Biochemist: What is the target, and where does the binder sit?

Structural biologist: It is the sporulation protein YabP from Coprobacillaceae, or possibly one domain of it. The binder, a nanobody, sits on a surface made mostly of strands, with exposed backbone, hydrophobic side chains and several charges. Every structure and binding effect here comes from computation, with no measurement behind it.

Biochemist: The target sequence is: MENSIHFEQTPFHHIYLKDRKTLELTGVKNIESFDSLEFLIETTLGYLNIKGSNLSLIRLDQEKCEVSIKGQIDSLNYLAQKKETKNKESMFDKLLK

The starting nanobody, numbered sequentially along its chain, is: EVQLVESGGGVVQPGGSLRLSCAASGSISSINYMAWYRQAPGKQRELVALINRGGSTSSADSVKGRFTISRVNAKDTVYLQMNSLRPEDTALYYCYMNMRVGGGWASYWGQGTLVTVSS

Predicted structure:
């Protein structure tokens, strides 16, 4: 099993939502955060916020950049950026070390 | 450089239990989430369970109620408690950690630990 660092975009981002219960995504770069009510996913076209209930991750394939989520899907919302001050840990931690 | 080392695999009878451990060593930075994957012979690798920094978990339907992922906050260690094991749980189990790096993320995988559930 190989370790990897991924900075490149995948070619396509698709969303497939079945019956508001199964969500399949392509073009996924990272899962930024998640719990049973909310997922924040970095896609090739921006951050996608998914809200619902009883959400769980069925499949995460980093090599194919694919994610499958199940639960009750209430909303999907693309964000312009994750946060206005999103670099508090990664950038400052790197600089301070 | 980060290395993940799994332990705790073995041979058990159906209905038995095992606890897998995975420890990270090296230059550990901000861990996004930790997970266990498994791969049975002739099948694709599948996600078993995942835990984020805040301790929230997600697990596959096939293992819900039987497997529990956990972590120790002060250590870079993740566990998988496997109860009520079935022959279909036989697989090579891989530890996975996702870490934030500069403008992206890094994936780290363990070598795998074999779990065999004999009928």
């Amino acid at each position: 099993m190989e370790n990897s660092i991924h900075f490149e975009q995948t070619p396509f981002h698709h969303i497939y939502l079945k019956d508001r219960k199964t969500l399949e995504l392509t073009g996924v770069k990272n899962i930024e955060s998640f719990d049973s009510l909310e997922f924040l996913i970095e896609t090739t076209l921006g951050y996608l916020n998914i809200k619902g209930s009883n959400l769980s991750l069925i499949r995460l394939d980093q090599e194919k950049c694919e994610v499958s989520i199940k639960g009750q899907i209430d909303s999907l919302n693309y964000l312009a950026q994750k946060k206005e001050t999103k670099n508090k840990e990664s950038m400052f931690d790197k600089l301070l070390k | 450089e980060v290395q993940l080392v799994e332990s705790g695999g073995g041979v058990v009878q159906p209905g038995g239990s095992l606890r897998l451990s995975c420890a990270a060593s090296g230059s550990i930075s901000s861990i996004n989430y930790m997970a266990w994957y498994r791969q049975a012979p002739g099948k694709q690798r599948e996600l078993v369970a995942l835990i984020n920094r805040g301790g929230s978990t997600s697990s596959a339907d096939s293992v819900k109620g039987r497997f529990t992922i956990s972590r120790v906050n002060a250590k870079d260690t993740v566990y998988l408690q496997m109860n009520s094991l079935r022959p279909e749980d036989t697989a090579l189990y891989y530890c996975y950690m996702n870490m934030r790096v500069g403008g992206g993320w890094a994936s780290y995988w363990g070598q795998g630990t074999l779990v065999t559930v004999s009928s």

What does G54R/S107Y do in the first round?

Structural biologist: Predicted affinity rises sharply. In CDR2, G54 has no steady contact, whereas arginine forms a salt bridge with target D35, hydrogen-bonds to the backbone of target F34 and touches target K97. In CDR3, position 107 trades a backbone hydrogen bond with target S4 for a bond to the backbone of target K29. The charge pairing plausibly helps, but neither substitution is tested alone. Both enter the parent, the best design so far.

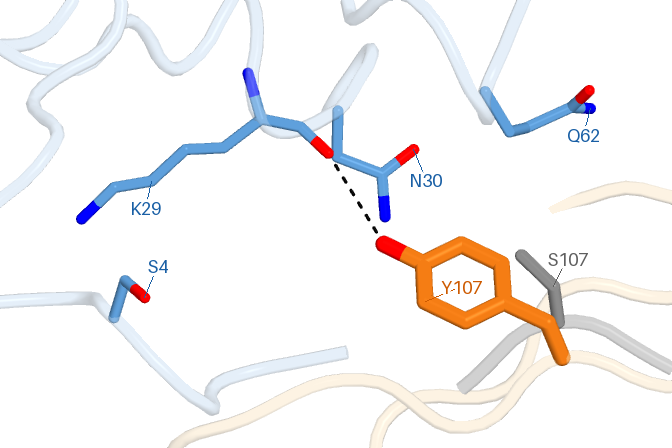
S107Y near target S4, K29, N30 and Q62, with the old side chain gray, the new one orange and target residues blue. Throughout, dashed lines are the polar contacts of just the one model drawn; a bond that most other predictions lack is treated as absent in the text.

Biochemist: What about S58V, in CDR2?

Structural biologist: It is expected to be a weaker binder, so the parent stays. Serine hydrogen-bonds to the backbone of target L57. Valine rests against target F34 and L57 but has no hydroxyl, and binder L50 loses contact with L57. Hydrophobic contact apparently does not repay those losses.

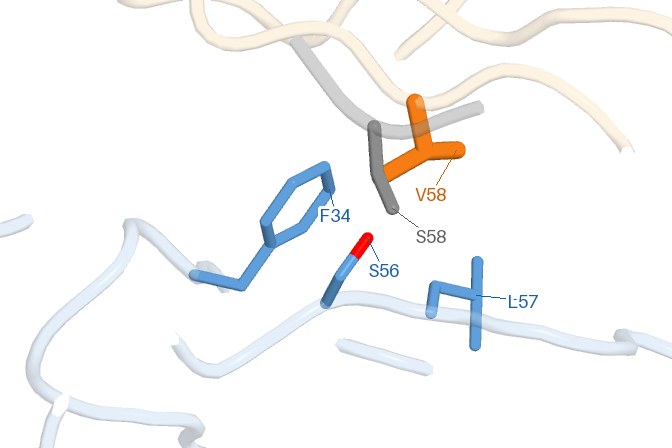
S58V beside target F34, S56 and L57.

Biochemist: And L50F, in the same loop?

Structural biologist: That is predicted to destabilize the complex severely, and it is dropped. Leucine nestles against target F34 and L57, while the variant has no reliable placement. A rigid ring may be too bulky here.

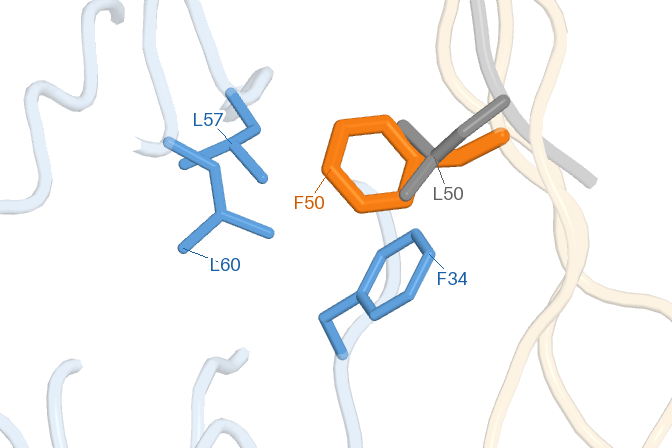
L50F with target F34, L57 and L60.

Biochemist: How does N52Q fare?

Structural biologist: Predicted affinity falls steeply, and the parent is unchanged. This CDR2 asparagine lies against target F34 and hydrogen-bonds to its backbone. Glutamine yields no trustworthy pose despite having the same amide, which suggests that reach matters.

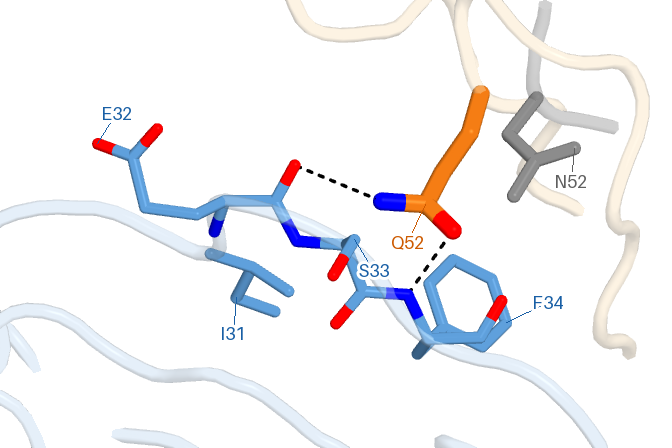
N52Q near target I31, E32, S33 and F34.

Biochemist: What happens with R53L/N98Y?

Structural biologist: The pair is expected to be a much weaker binder and is set aside. R53 in CDR2 only grazes target L96, while N98 in CDR3 hydrogen-bonds to target N30. The variant cannot be placed with confidence. Replacing that small amide with a large ring could be responsible, but R53L may contribute too.

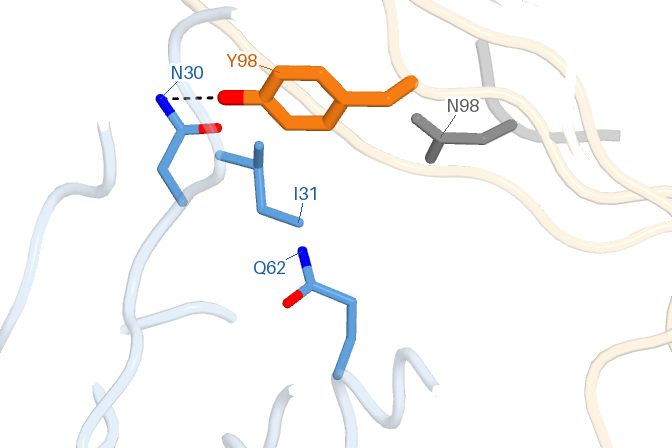
N98Y beside target N30, I31 and Q62.

Biochemist: And if position 52 changes by N52I?

Structural biologist: The modelled interface deteriorates badly, so asparagine stays. Isoleucine contacts target S33 and F34 but cannot make the backbone hydrogen bond. The pose shifts, and binder N32 loses its bond to the backbone of target I31. Together with glutamine, this suggests the position needs both a polar group and the proper length.

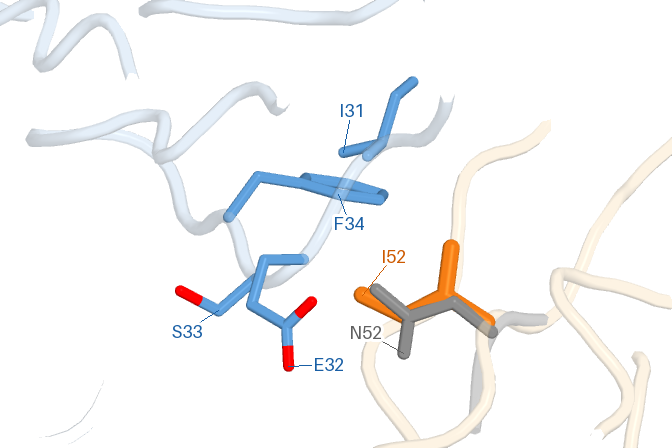
N52I near target I31, E32, S33 and F34, with the old binder laid onto the new pose.

Biochemist: What comes of S56Q/S58A?

Structural biologist: Predicted affinity drops heavily, and neither is kept. Binder S56, in CDR2, sits against target F34 and D35, and binder S58 bonds to the backbone of target L57. No dependable pose emerges, so crowding at 56 and the missing hydroxyl at 58 both remain possible causes.

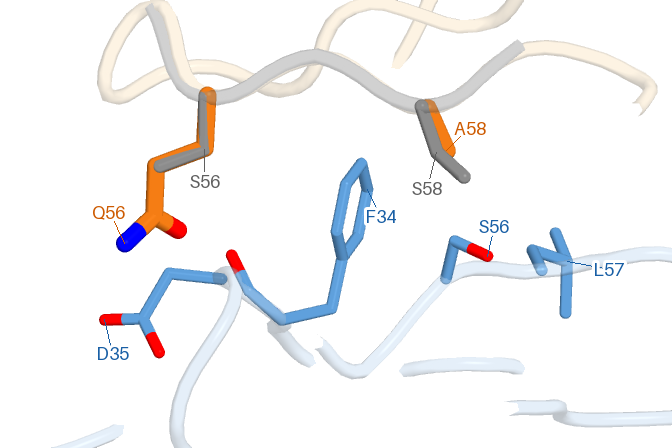
S56Q/S58A laid onto the earlier design's pose, with target F34, D35, S56 and L57.

Biochemist: Next is S59G, also in CDR2.

Structural biologist: It is predicted to stabilize the complex and joins the parent. Serine only brushes target L57, whereas glycine makes a backbone-to-backbone hydrogen bond with it. Glycine's flexibility may let the chain settle against the target strand. Binder L47 also gains contact with target R59, though binder Y107 loses its bond to target K29.

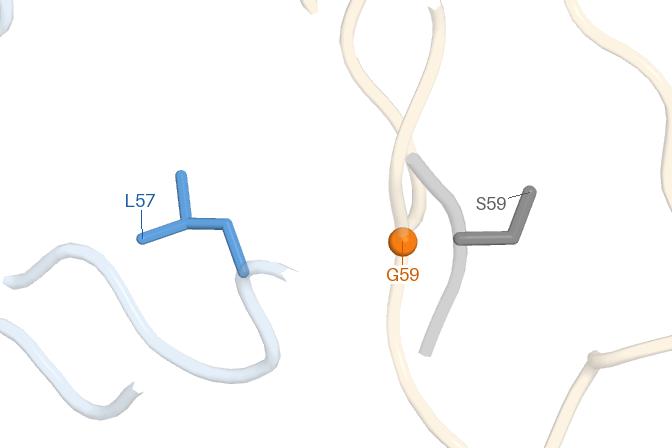
S59G beside target L57.

Biochemist: How does Y33A/Y96K compare with that parent?

Structural biologist: It is expected to be a far weaker binder and goes no further. Y33 in CDR1 leans on target L60, and Y96 in CDR3 on target Q62. Without both rings, the model finds no convincing arrangement, and their separate contributions cannot be told apart.

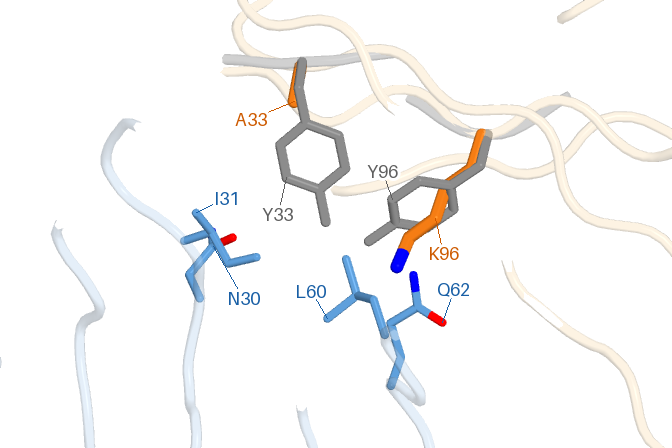
Y33A/Y96K laid onto the earlier design's pose, with target N30, I31, L60 and Q62.

Biochemist: What does S56G do?

Structural biologist: The modelled interface deteriorates greatly, so serine is retained. It contacts target F34 and D35, while glycine hardly reaches F34. Binder G59 also loses its backbone bond with target L57, suggesting that the serine helps hold this stretch of CDR2 in place.

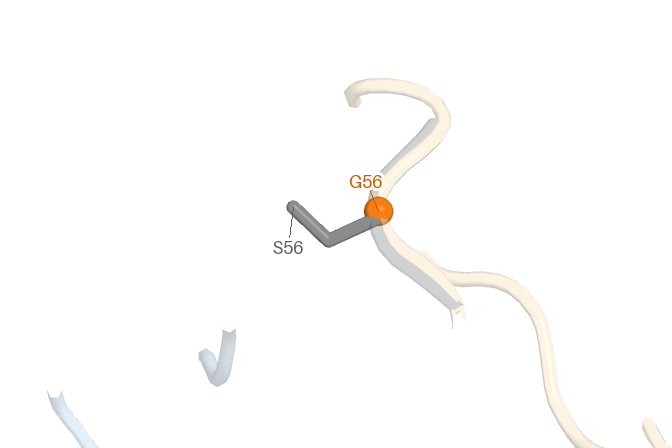
S56G with the old binder laid onto the new pose and no target residue close enough to draw.

Biochemist: And R54I/Y96G?

Structural biologist: Predicted affinity falls, and the parent stands. Binder R54 bonds to the backbone of target F34 and binder Y96 contacts target Q62, but neither replacement touches the target steadily. Binder R100 also loses its salt bridge with target E32. Either substitution could account for the decline.

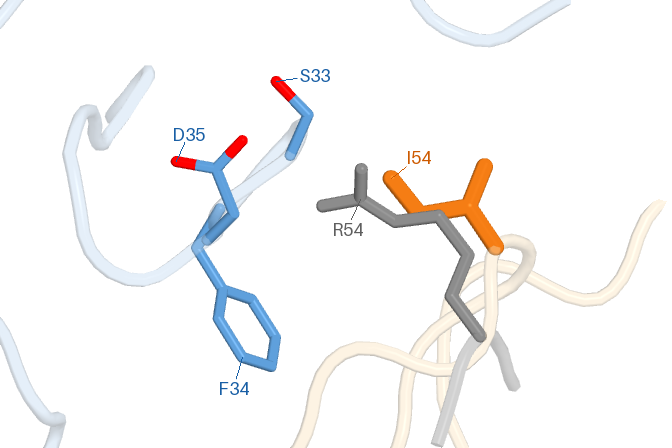
R54I near target S33, F34 and D35.

Biochemist: What is the outcome for S56L?

Structural biologist: It is predicted to destabilize the complex strongly and is discarded. Leucine keeps serine's contact with target D35 but loses target F34, and binder K64 comes near the like charge of target K70. With glycine also faring poorly, this spot seems to suit a small polar side chain.

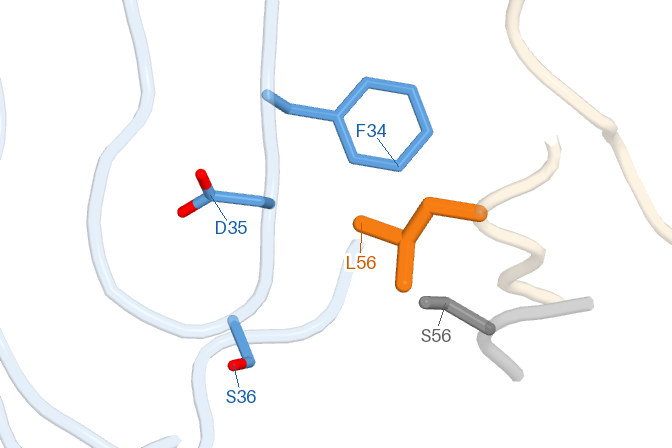
S56L beside target F34, D35 and S36.

Biochemist: How about S58Y/Y96F?

Structural biologist: The modelled interface deteriorates markedly, so both are left behind. In this parent, binder S58 contacts target F34 and L57 and hydrogen-bonds to target S56 and the L57 backbone. Tyrosine still touches L57 but bonds to the backbone of target I58 instead. Binder Y37 loses its bond to the backbone of target L60, and binder L47 loses target L57 and R59. F96 still meets target Q62, so I suspect the bulk at 58, though the pair cannot establish that.

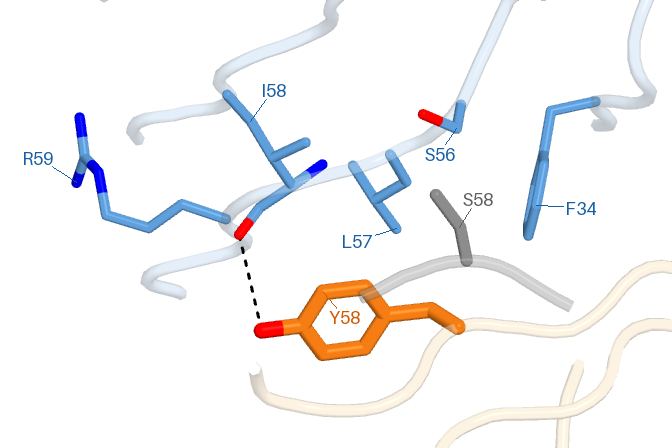
S58Y with target F34, S56, L57, I58 and R59.

Biochemist: What does L50F do now that the parent carries G59?

Structural biologist: Predicted affinity again falls sharply, and leucine stays. This time there is a pose, with phenylalanine touching target F34 and L57 just as leucine does. However, binder Y37 loses its hydrogen bond to target Q62, binder L47 loses target R59, and binder S56 loses target F34. The ring seems to fit only at its neighbors' expense.

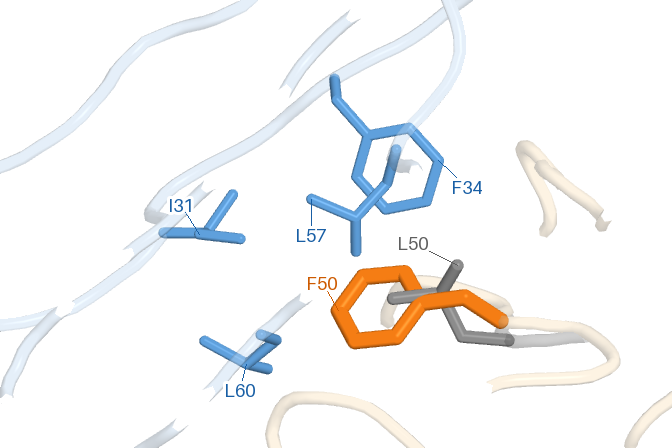
L50F near target I31, F34, L57 and L60, with the old binder laid onto the new pose.

Biochemist: And S29T/Y33L, both in CDR1?

Structural biologist: That is expected to be a weaker binder and is not adopted. Neither residue at binder position 29 has a steady contact. Y33 rests on target L60, while leucine only skims target N30, I31, F34 and L60. Binder Y37 and G59 lose hydrogen bonds to target Q62 and L57, respectively. The missing ring is the likelier cause, although it is not isolated.

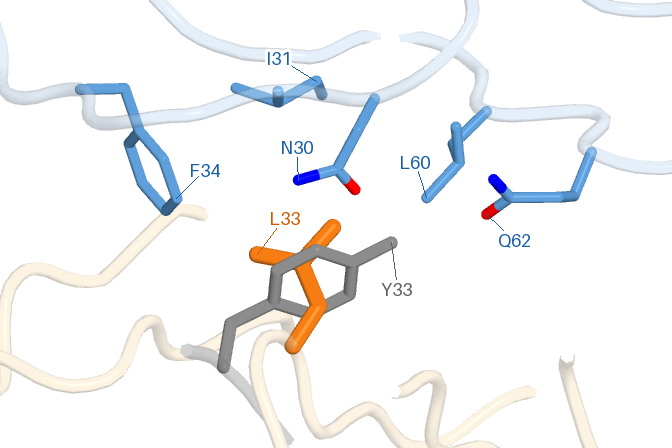
Y33L among target N30, I31, F34, L60 and Q62.

Biochemist: What about W105K, in CDR3?

Structural biologist: The modelled interface improves, and this becomes the parent. Tryptophan lies against target N30 and E32 and hydrogen-bonds to target E42. Lysine keeps the N30 contact and forms salt bridges with both glutamates, so a flexible positive side chain appears to suit this acidic patch. Binder Y33 also gains a hydrogen bond to target Q62, while binder L47 loses contact with target L57.

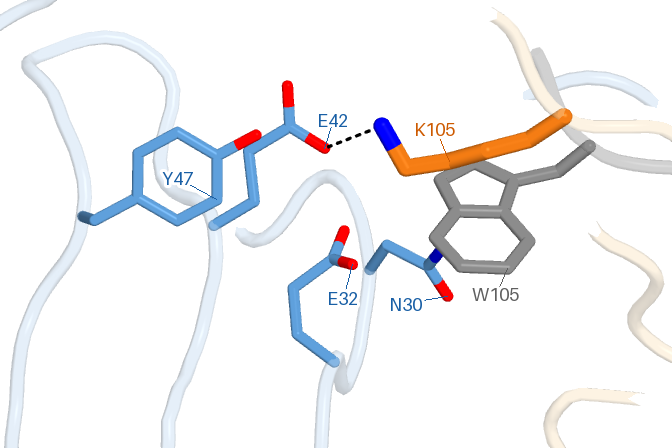
W105K with target N30, E32, E42 and Y47.

Biochemist: How does Y33S/R100H turn out?

Structural biologist: It is predicted to destabilize the complex greatly, leaving the parent as it is. Binder Y33 contacts target L60 and bonds to target Q62, and R100 in CDR3 bonds to the backbone of target E32. The variant has no credible pose. Both replacements are shorter and may fail to reach those partners.

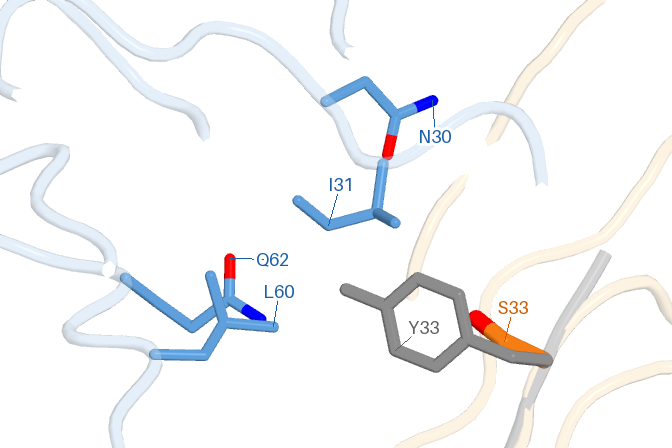
Y33S laid onto the earlier design's pose, with target N30, I31, L60 and Q62.

Biochemist: Which design is best overall?

Structural biologist: The one carrying G54R/S59G/W105K/S107Y, which has a confidently modelled interface and is expected to bind far more strongly than the start. Its sequence is: EVQLVESGGGVVQPGGSLRLSCAASGSISSINYMAWYRQAPGKQRELVALINRRGSTSGADSVKGRFTISRVNAKDTVYLQMNSLRPEDTALYYCYMNMRVGGGKAYYWGQGTLVTVSS

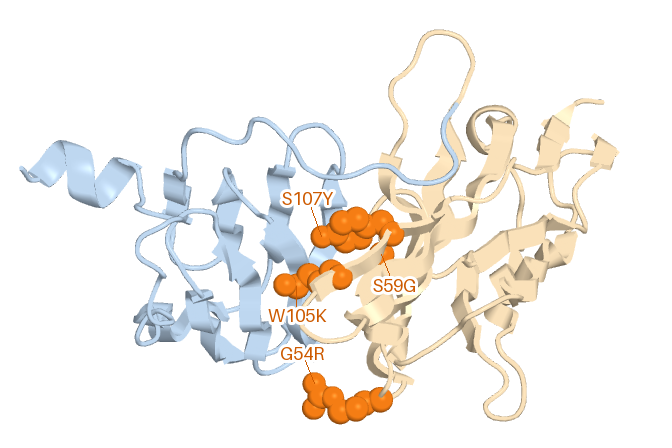
The final complex, with the target pale blue, the binder pale orange and side chains that differ from the start as orange spheres.

Biochemist: So what does this target want from a binder?

Structural biologist: The predictions favor a closely fitted CDR2 over target F34 and L57: leucine at 50, asparagine at 52, serines at 56 and 58, and glycine at 59, with N52, S58 and G59 bonding to target backbone. They favor positive charge facing the acidic residues, with binder K105 at target E32 and E42 and, less certainly, binder R54 at target D35. Binder Y33, Y37 and Y96 cover the area of target L60 and Q62, supported by polar contacts nearby from binder N32, N98 and R100, though none of these is changed alone. The predictions argue against extra bulk at binder positions 50, 56 and 58, removing the side chain at 56, lengthening the amide at 52, and trading hydrogen bonds to the target backbone for hydrophobic contact.